The target is the bacterial large ribosomal subunit protein uL22, a piece of the ribosome's large subunit; the sequence here may be one domain of it. The binder is a nanobody, a single antibody domain that makes contact mainly through three loops, CDR1, CDR2 and CDR3. Residues are numbered straight along each chain as shown.

Target sequence: MTATAALRHLRMSPRKLRPLCNEVRGKKVGDAVSFLMACRRKAAVPLLKLVRSAVANADRKGGVDVDNLYIRELLCDQGVTMKRWLTRAKGSASPILKRSSHLKVVLDEFTQ
Starting design: QVQLQESGGGLVQAGGSLRLSCAASEHTFNILSVGWFRQAPGKEREFVAAIKLFFDKTYYADSVKGRFTISRDNAKRTQYLQMSSLKPEDTAVYYCAAQTVFSRVRNPEGYDYWGQGTQVTVSS

Backbone model:
Amino acid sequence: MTATAALRHLRMSPRKLRPLCNEVRGKKVGDAVSFLMACRRKAAVPLLKLVRSAVANADRKGGVDVDNLYIRELLCDQGVTMKRWLTRAKGSASPILKRSSHLKVVLDEFTQ
Amino acid sequence: QVQLQESGGGLVQAGGSLRLSCAASEHTFNILSVGWFRQAPGKEREFVAAIKLFFDKTYYADSVKGRFTISRDNAKRTQYLQMSSLKPEDTAVYYCAAQTVFSRVRNPEGYDYWGQGTQVTVSS
């Protein structure tokens, strides 16, 4: 049995998210949550939310115990990039890029 | 270091209700689960109920399922065990406990911190 969740249009760069995705991909859900909750990086917050949503979806489907779930897939795709302009003295402007991301997690059961 | 304090125990007649409280004093630890265990004189400590806080997932022993409800108040850092339809067999010292790393909630060895216990006595 598998369960999924997605977070689209997250206002955070993939550069901040992918290192944490790489750390937790393949982990048991409990170990991933423990790691992310101990992590001081802002990128841990949306990942925790994503995992919580996927566990809730798994629970609705089959009532599986969280202790039996692991992160089979965790994808971080680049979303829309927006330009903003910083106004400078004498009328000049400098561009600022605002990146976004799409996250998807797939949970699966493991057997002992 | 986390300190846990139970309250709400006492004497109640069979069929009555009590609400136990478990308050955590430490705000710097990430408590992941809270469990309730009980121990009657001359018996082994047994699992009663637990909650995995992050997932809001509750667990109950078969002997209390449908009669006891675990809940929480995150603002007060307090967990509650609402006990209804109490029986003389529920008489015991009730302990709350906390996990700081996820593990099986029914195993007392998976809990890092324990309270002092509160007596619940159910008379017939």

In the starting model, CDR2 lies over a greasy strip of target helix. The binder's Phe54 packs against the target's Val33, Met37, Leu48 and Arg52, and its backbone hydrogen-bonds to Arg52. The binder's Phe55 sits among Val29, Val33, Arg52, Val55 and Val66. Around this strip lie target acids: the binder's Lys52 pairs with Asp67, Lys57 with Asp59, and Arg104 in CDR3 with Asp65. Phe102, also in CDR3, covers Gly30 and Val33, while Asn30 and Leu32 in CDR1 reach Met37.

Structures and binding verdicts alike are computed here; nothing has been measured.

## Design 1: lysine 57 to isoleucine, serine 103 to glycine

My guess is that lysine 57 to isoleucine with serine 103 to glycine strengthens binding. In CDR2, Lys57 held a salt bridge to the target's Asp59; Ile57 rests against Asp59 and Val66 instead. In CDR3, residue 103 only grazes Asp67 before and after. Perhaps a greasy side chain suits Val66 better than a charged one, though the two mutations are not separated. Both are carried forward.

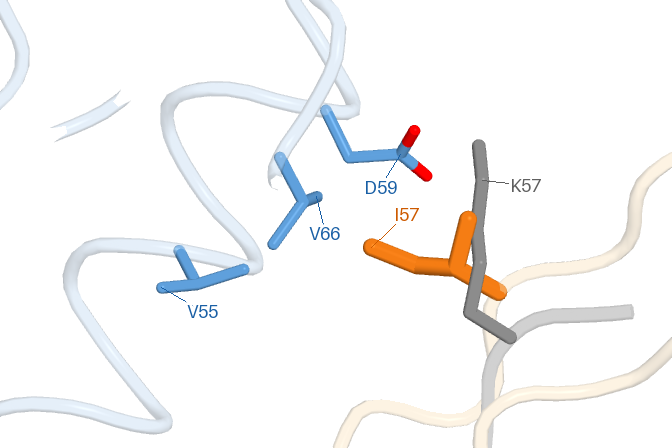
Lysine 57 to isoleucine, old side chain gray and new one orange, with the target's Val55, Asp59 and Val66 in blue. Only one of the repeated predictions is pictured each time, with dashes for its possible hydrogen bonds; a bond that most other predictions lack is treated as absent in the text.

## Design 2: phenylalanine 102 to tyrosine, arginine 104 to serine

The phenylalanine 102 to tyrosine, arginine 104 to serine variant — a predicted drop; it should bind the target worse. Both mutations are in CDR3. Tyr102 keeps its predecessor's place on Gly30 and Val33. Arg104 had salt bridges to the target's Asp65 and Asp67 and a hydrogen bond to Asn68, whereas Ser104 only brushes Asp67. The likely cost is the lost positive charge beside two acids. The best design so far remains design 1.

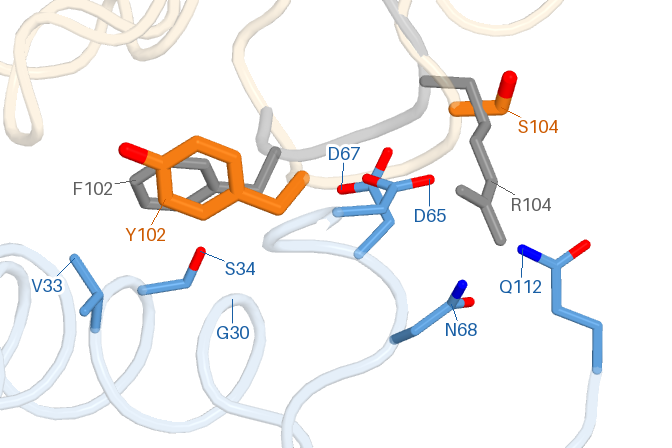
Phenylalanine 102 to tyrosine and arginine 104 to serine, with the target's Gly30, Val33, Ser34, Asp65, Asp67, Asn68 and Gln112.

## Design 3: asparagine 30 to glycine, phenylalanine 102 to leucine

Following asparagine 30 to glycine and phenylalanine 102 to leucine, I expect the target to be bound worse than by the best design so far. In CDR1, Asn30 had only a light touch on the target's Met37, and Gly30 has none. In CDR3, Leu102 still covers the target's Gly30 and Val33. Losing the flat aromatic ring may matter there, but the pair leaves the blame undivided. Design 1 stays in front.

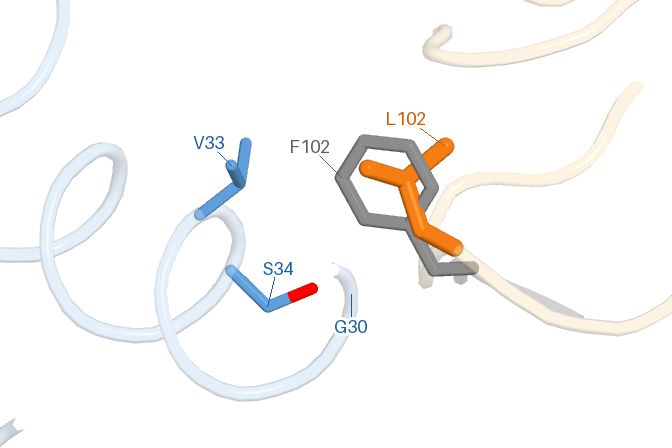
Phenylalanine 102 to leucine, with the target's Gly30, Val33 and Ser34.

## Design 4: phenylalanine 54 to valine, arginine 104 to leucine

My guess is that phenylalanine 54 to valine with arginine 104 to leucine weakens binding, and by a large margin. In CDR2, the smaller Val54 keeps Val33, Met37 and the backbone hydrogen bond to Arg52 but no longer reaches the target's Leu48. In CDR3, Leu104 packs on Asp67 without the salt bridges Arg104 made. Less greasy surface and less charge pairing both plausibly hurt. Neither mutation is kept.

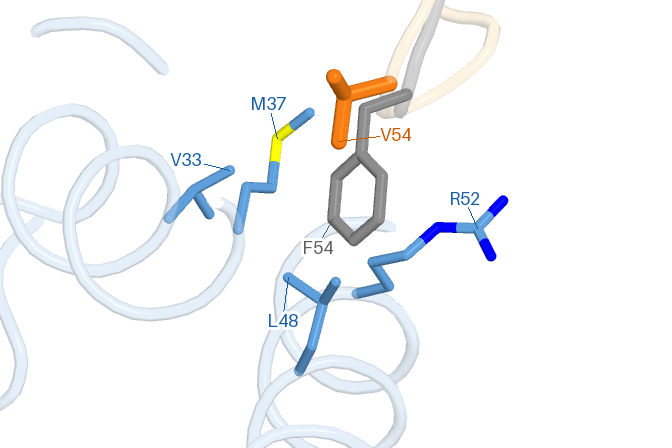
Phenylalanine 54 to valine, with the target's Val33, Met37, Leu48 and Arg52.

## Design 5: arginine 104 to leucine

The arginine 104 to leucine variant — a predicted drop; it should bind the target worse. This tests the CDR3 half of design 4 alone. The salt bridges to the target's Asp65 and Asp67 and the hydrogen bond to Asn68 go, leaving a faint touch on Asp67. A greasy side chain cannot answer two acids, which probably explains the loss. Because the fall is smaller than in design 4, valine at 54 probably added harm of its own. Design 1 still leads.

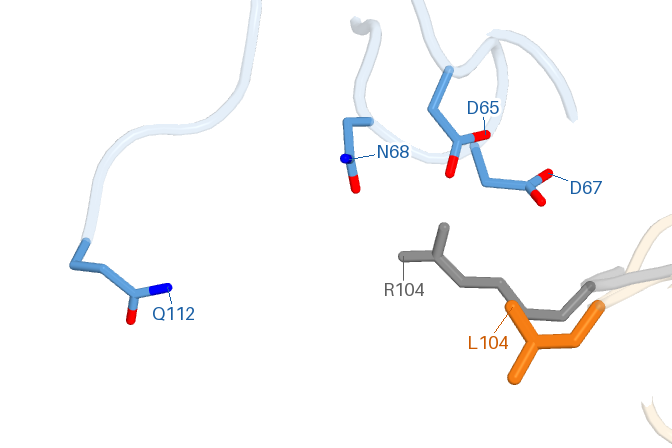
Arginine 104 to leucine, with the target's Asp65, Asp67, Asn68 and Gln112.

## Design 6: phenylalanine 102 to lysine, glycine 103 to aspartate

Following phenylalanine 102 to lysine and glycine 103 to aspartate, I expect the target to be bound far worse than by the best design so far. Both mutations are in CDR3. Lys102 gains a salt bridge to the target's Asp31 but gives up Val33, and Asp103 loses the slight contact with Asp67. In CDR1, the binder's Leu32 also comes away from Met37. One new charge pair apparently does not repay the lost greasy contact, though the two mutations' shares are unknown. Design 1 is kept.

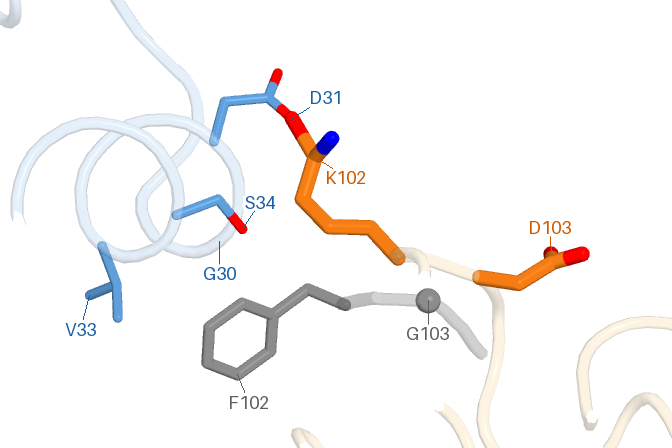
Phenylalanine 102 to lysine and glycine 103 to aspartate, with the target's Gly30, Asp31, Val33 and Ser34.

## Design 7: leucine 32 to valine, lysine 52 to tyrosine, arginine 104 to serine

My guess is that leucine 32 to valine, lysine 52 to tyrosine and arginine 104 to serine together strengthen binding. In CDR1, Val32 loses Leu32's contact with Met37. In CDR2, Tyr52 trades a salt bridge with the target's Asp67 for packing on Val66, and the binder's Tyr59 now hydrogen-bonds to the backbone of Val64 and Val66. In CDR3, Arg104's charge pairs give way to a hydrogen bond from Ser104's backbone to Asp67. The new CDR2 contacts may outweigh the lost charges, but no single mutation can take the credit. All three are carried forward.

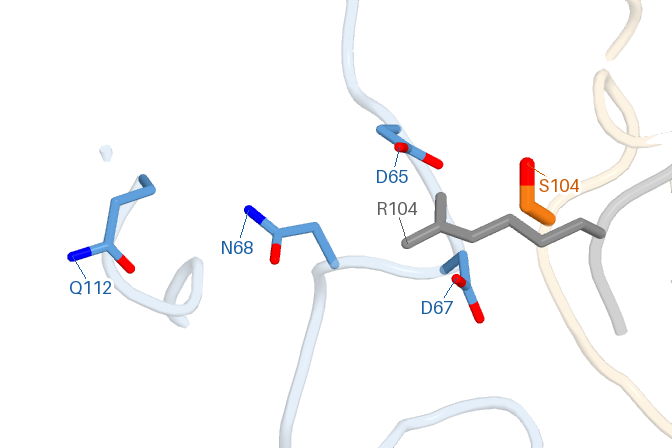
Arginine 104 to serine, with the target's Asp65, Asp67, Asn68 and Gln112.

## Design 8: asparagine 30 to serine

The asparagine 30 to serine variant — no predicted gain, no predicted loss. In the design 7 model, this CDR1 residue no longer has a steady contact with the target, and serine finds none either. Swapping one small polar side chain for another away from the interface would be expected to change little. Design 7 remains the best design so far.

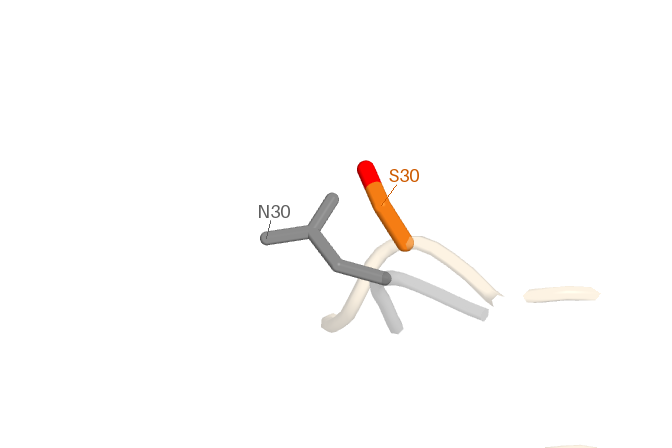
Asparagine 30 to serine, with no target residue close enough to be drawn.

## Design 9: glycine 103 to tyrosine

Following glycine 103 to tyrosine, I expect the target to be bound far worse than by the best design so far. Even this large CDR3 side chain does no more than skim the target's Asp67, as glycine did. The binder's Arg106 even gains a salt bridge to Asp65. The listed contacts therefore do not explain the fall; the added bulk is a possible cause. Glycine stays.

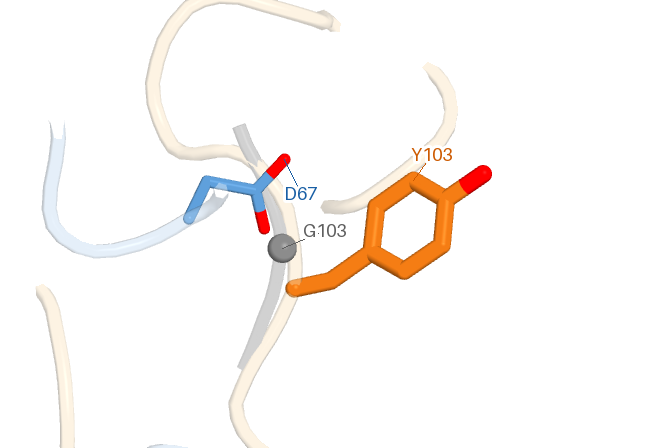
Glycine 103 to tyrosine, with the target's Asp67.

## Design 10: tyrosine 52 to phenylalanine, phenylalanine 55 to methionine, tyrosine 59 to arginine

My guess is that tyrosine 52 to phenylalanine, phenylalanine 55 to methionine and tyrosine 59 to arginine together weaken binding greatly. All three are in CDR2. Before, Tyr52 packed on the target's Val66, Phe55 filled the space among Val29, Val33, Arg52, Val55 and Val66, and Tyr59 hydrogen-bonded to the backbone of Val64 and Val66. The new model gives no trustworthy placement, so its contacts cannot be read. Losing aromatic rings at 55 and 59 may contribute, but the three are not separated. Design 7 is kept.

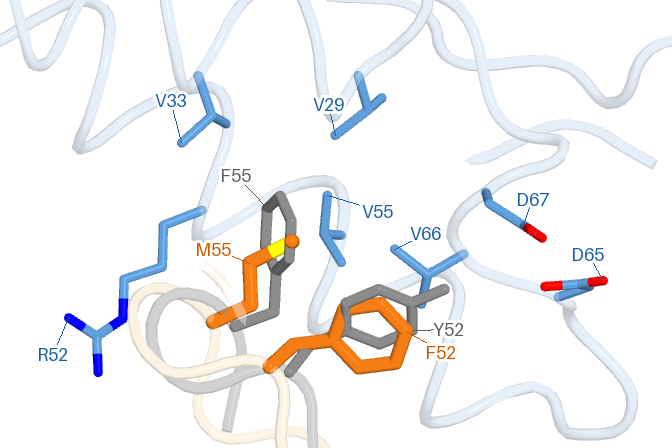
Tyrosine 52 to phenylalanine and phenylalanine 55 to methionine, with the target's Val29, Val33, Arg52, Val55, Asp65, Val66 and Asp67.

## Design 11: tyrosine 52 to glycine, phenylalanine 54 to proline, glycine 103 to serine

The tyrosine 52 to glycine, phenylalanine 54 to proline, glycine 103 to serine variant — a large predicted drop; it should bind the target much worse. The binder also settles differently on the target. In CDR2, Gly52 only grazes Arg52 and Pro54 only grazes Leu48, where Phe54 had packed broadly. In CDR3, Ser103 still just touches Asp67. Stripping two aromatic rings from CDR2 is a likely cause, without a way to divide it. Design 7 still leads.

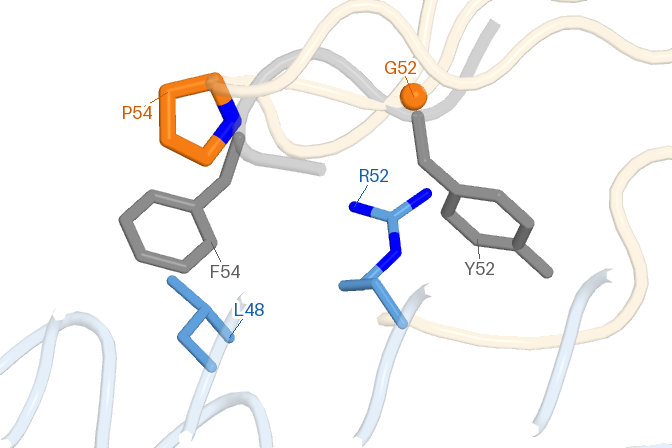
Tyrosine 52 to glycine and phenylalanine 54 to proline, the old binder laid onto the new pose, with the target's Leu48 and Arg52.

## Design 12: phenylalanine 54 to arginine

Following phenylalanine 54 to arginine, I expect the target to be bound far worse than by the best design so far. This is a single CDR2 mutation, so the loss belongs to it. Phe54 packed on the target's Val33, Met37, Leu48 and Arg52; with arginine, no reliable placement emerges. A positive charge fits poorly among greasy residues and beside the target's own Arg52, which may be the reason. Phenylalanine stays.

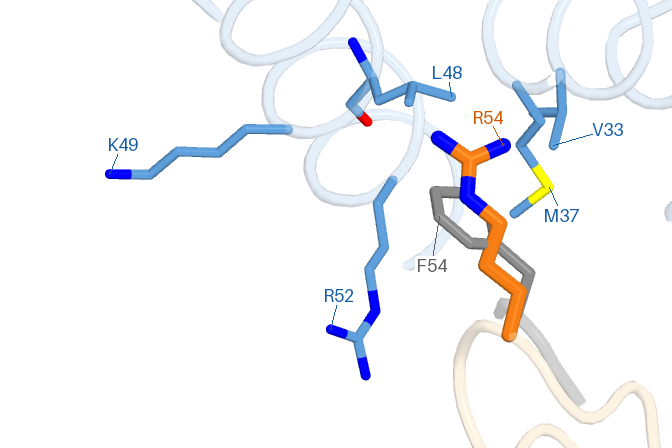
Phenylalanine 54 to arginine, the variant laid onto the earlier design's pose, with the target's Val33, Met37, Leu48, Lys49 and Arg52.

## Design 13: phenylalanine 102 to tyrosine

My guess is that phenylalanine 102 to tyrosine strengthens binding. This CDR3 mutation appeared in design 2 beside the loss of Arg104; here it stands alone, on a binder that already has Ser104. Tyr102 packs on the target's Gly30 and Val33 just as Phe102 did. The ring is kept and a polar hydroxyl added, but the contacts do not show why that helps. Tyrosine is carried forward.

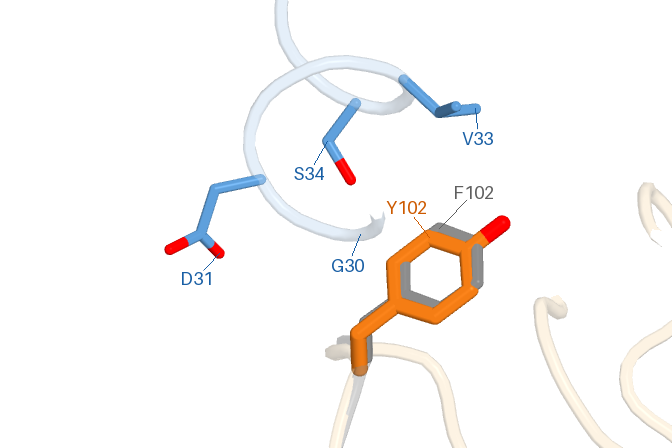
Phenylalanine 102 to tyrosine, with the target's Gly30, Asp31, Val33 and Ser34.

## Design 14: threonine 100 to leucine

The threonine 100 to leucine variant — no predicted gain, no predicted loss. Neither side chain has a steady contact with the target from this place in CDR3. The binder's Ile57 picks up packing on Val55, with no visible benefit. A residue facing away from the target would be expected to matter little. Design 13 remains the best design so far.

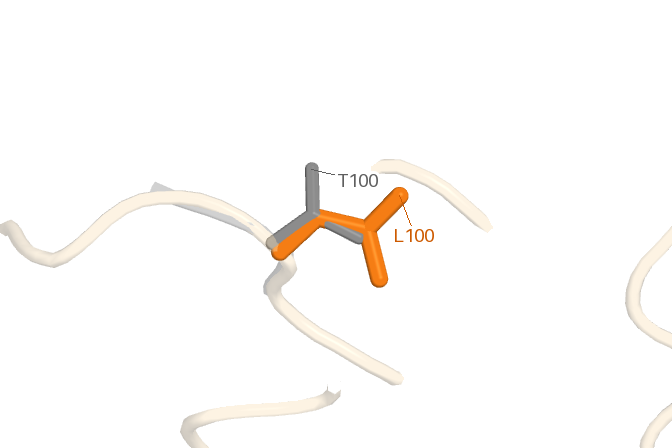
Threonine 100 to leucine, with no target residue close enough to be drawn.

## Design 15: phenylalanine 55 to leucine, isoleucine 57 to leucine, tyrosine 59 to asparagine

Following phenylalanine 55 to leucine, isoleucine 57 to leucine and tyrosine 59 to asparagine, I expect the target to be bound far worse than by the best design so far. These CDR2 residues covered the target's valines, touched Asp59, and hydrogen-bonded to the backbone of Val64 and Val66. No dependable placement replaces that. Two of the new residues are still greasy, so greasiness alone may not be enough; the lost rings at 55 and 59 are suspects, not proven causes. Design 13 is kept.

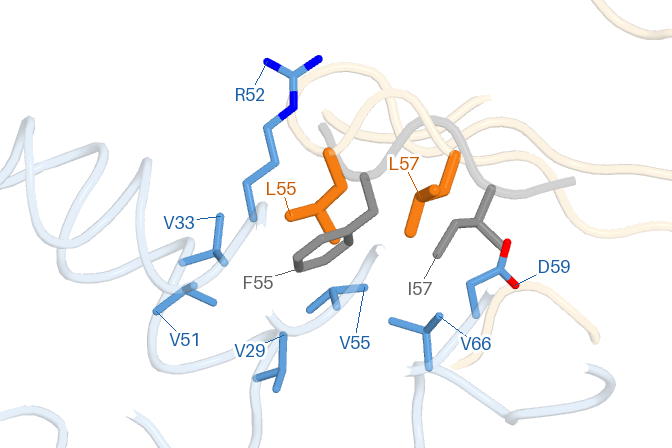
Phenylalanine 55 to leucine and isoleucine 57 to leucine, with the target's Val29, Val33, Val51, Arg52, Val55, Asp59 and Val66.

## Design 16: tyrosine 52 to aspartate, isoleucine 57 to histidine

My guess is that tyrosine 52 to aspartate with isoleucine 57 to histidine weakens binding greatly. In CDR2, Tyr52 and Ile57 both packed on the target's Val66, and Ile57 also on Asp59. The model with the new pair finds no convincing placement. An added acid near the target's Asp59, Asp65 and Asp67 would probably be repelled, though histidine may share the blame. Neither mutation is kept.

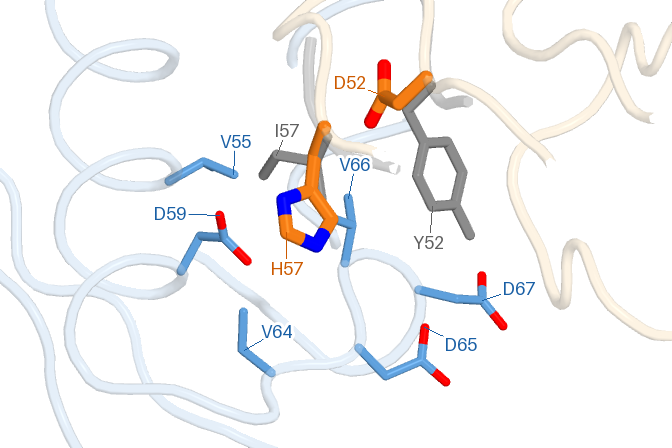
Tyrosine 52 to aspartate and isoleucine 57 to histidine, the variant laid onto the earlier design's pose, with the target's Val55, Asp59, Val64, Asp65, Val66 and Asp67.

## Design 17: tyrosine 102 to glutamine

The tyrosine 102 to glutamine variant — a large predicted drop; it should bind the target much worse. In CDR3, Gln102 still packs on the target's Gly30 but loses Val33, and Ser104's backbone hydrogen bond to Asp67 disappears. New contacts form elsewhere, including a hydrogen bond from Tyr52 to Asp67 and a salt bridge from Arg106 to Asp65, yet they do not compensate. A polar chain without a ring is probably a poor match for Val33. Tyrosine stays.

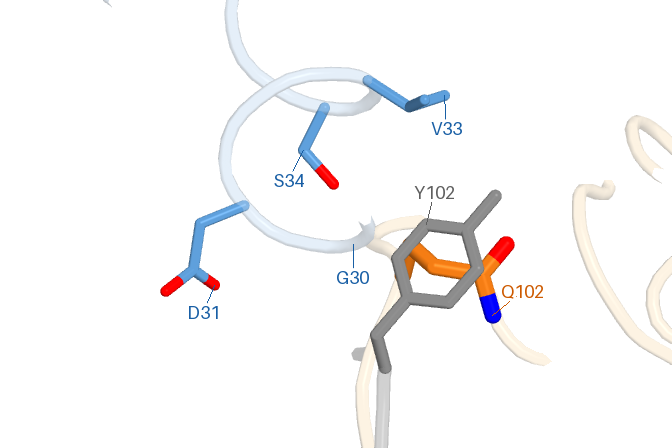
Tyrosine 102 to glutamine, with the target's Gly30, Asp31, Val33 and Ser34.

## The best design

Design 13 finishes as the best, predicted to bind far better than the starting design. It carries Val32, Tyr52, Ile57, Tyr102, Gly103 and Ser104.

Final design: QVQLQESGGGLVQAGGSLRLSCAASEHTFNIVSVGWFRQAPGKEREFVAAIYLFFDITYYADSVKGRFTISRDNAKRTQYLQMSSLKPEDTAVYYCAAQTVYGSVRNPEGYDYWGQGTQVTVSS

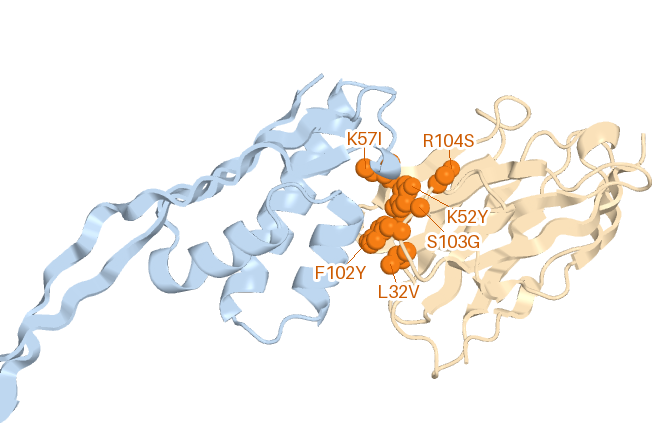
The whole final complex, target pale blue and binder pale orange, with side chains that differ from the start as orange spheres.

## What this target wants from a binder

The predictions favor a greasy, largely aromatic CDR2 laid over the target's valines, Met37 and Leu48. Position 54 wants phenylalanine: arginine alone is ruinous, and valine and proline appear only in losing combinations. Position 55 also seems to want phenylalanine, since methionine and leucine both fail, though always in company. Tyrosine at 52 and 59 and isoleucine at 57 form the rest of this surface, with the same caution about grouped mutations.

In CDR3, position 102 wants an aromatic ring over Gly30 and Val33. Tyrosine beats phenylalanine when tested alone, and glutamine fails alone. Position 103 is best left as glycine; tyrosine there is costly. Position 104 depends on its surroundings: arginine beats leucine while Lys52 is present, yet serine works alongside Tyr52 and Val32.

The target's acids invite positive charge, but salt bridges are not essential, since the best design gives up three of the starting ones. What to avoid is clearer: positive charge at 54, loss of the ring at 102, bulk at 103 and, more tentatively, new acids facing Asp59, Asp65 and Asp67. Asparagine 30 to serine and threonine 100 to leucine change little, so those positions offer freedom rather than gain.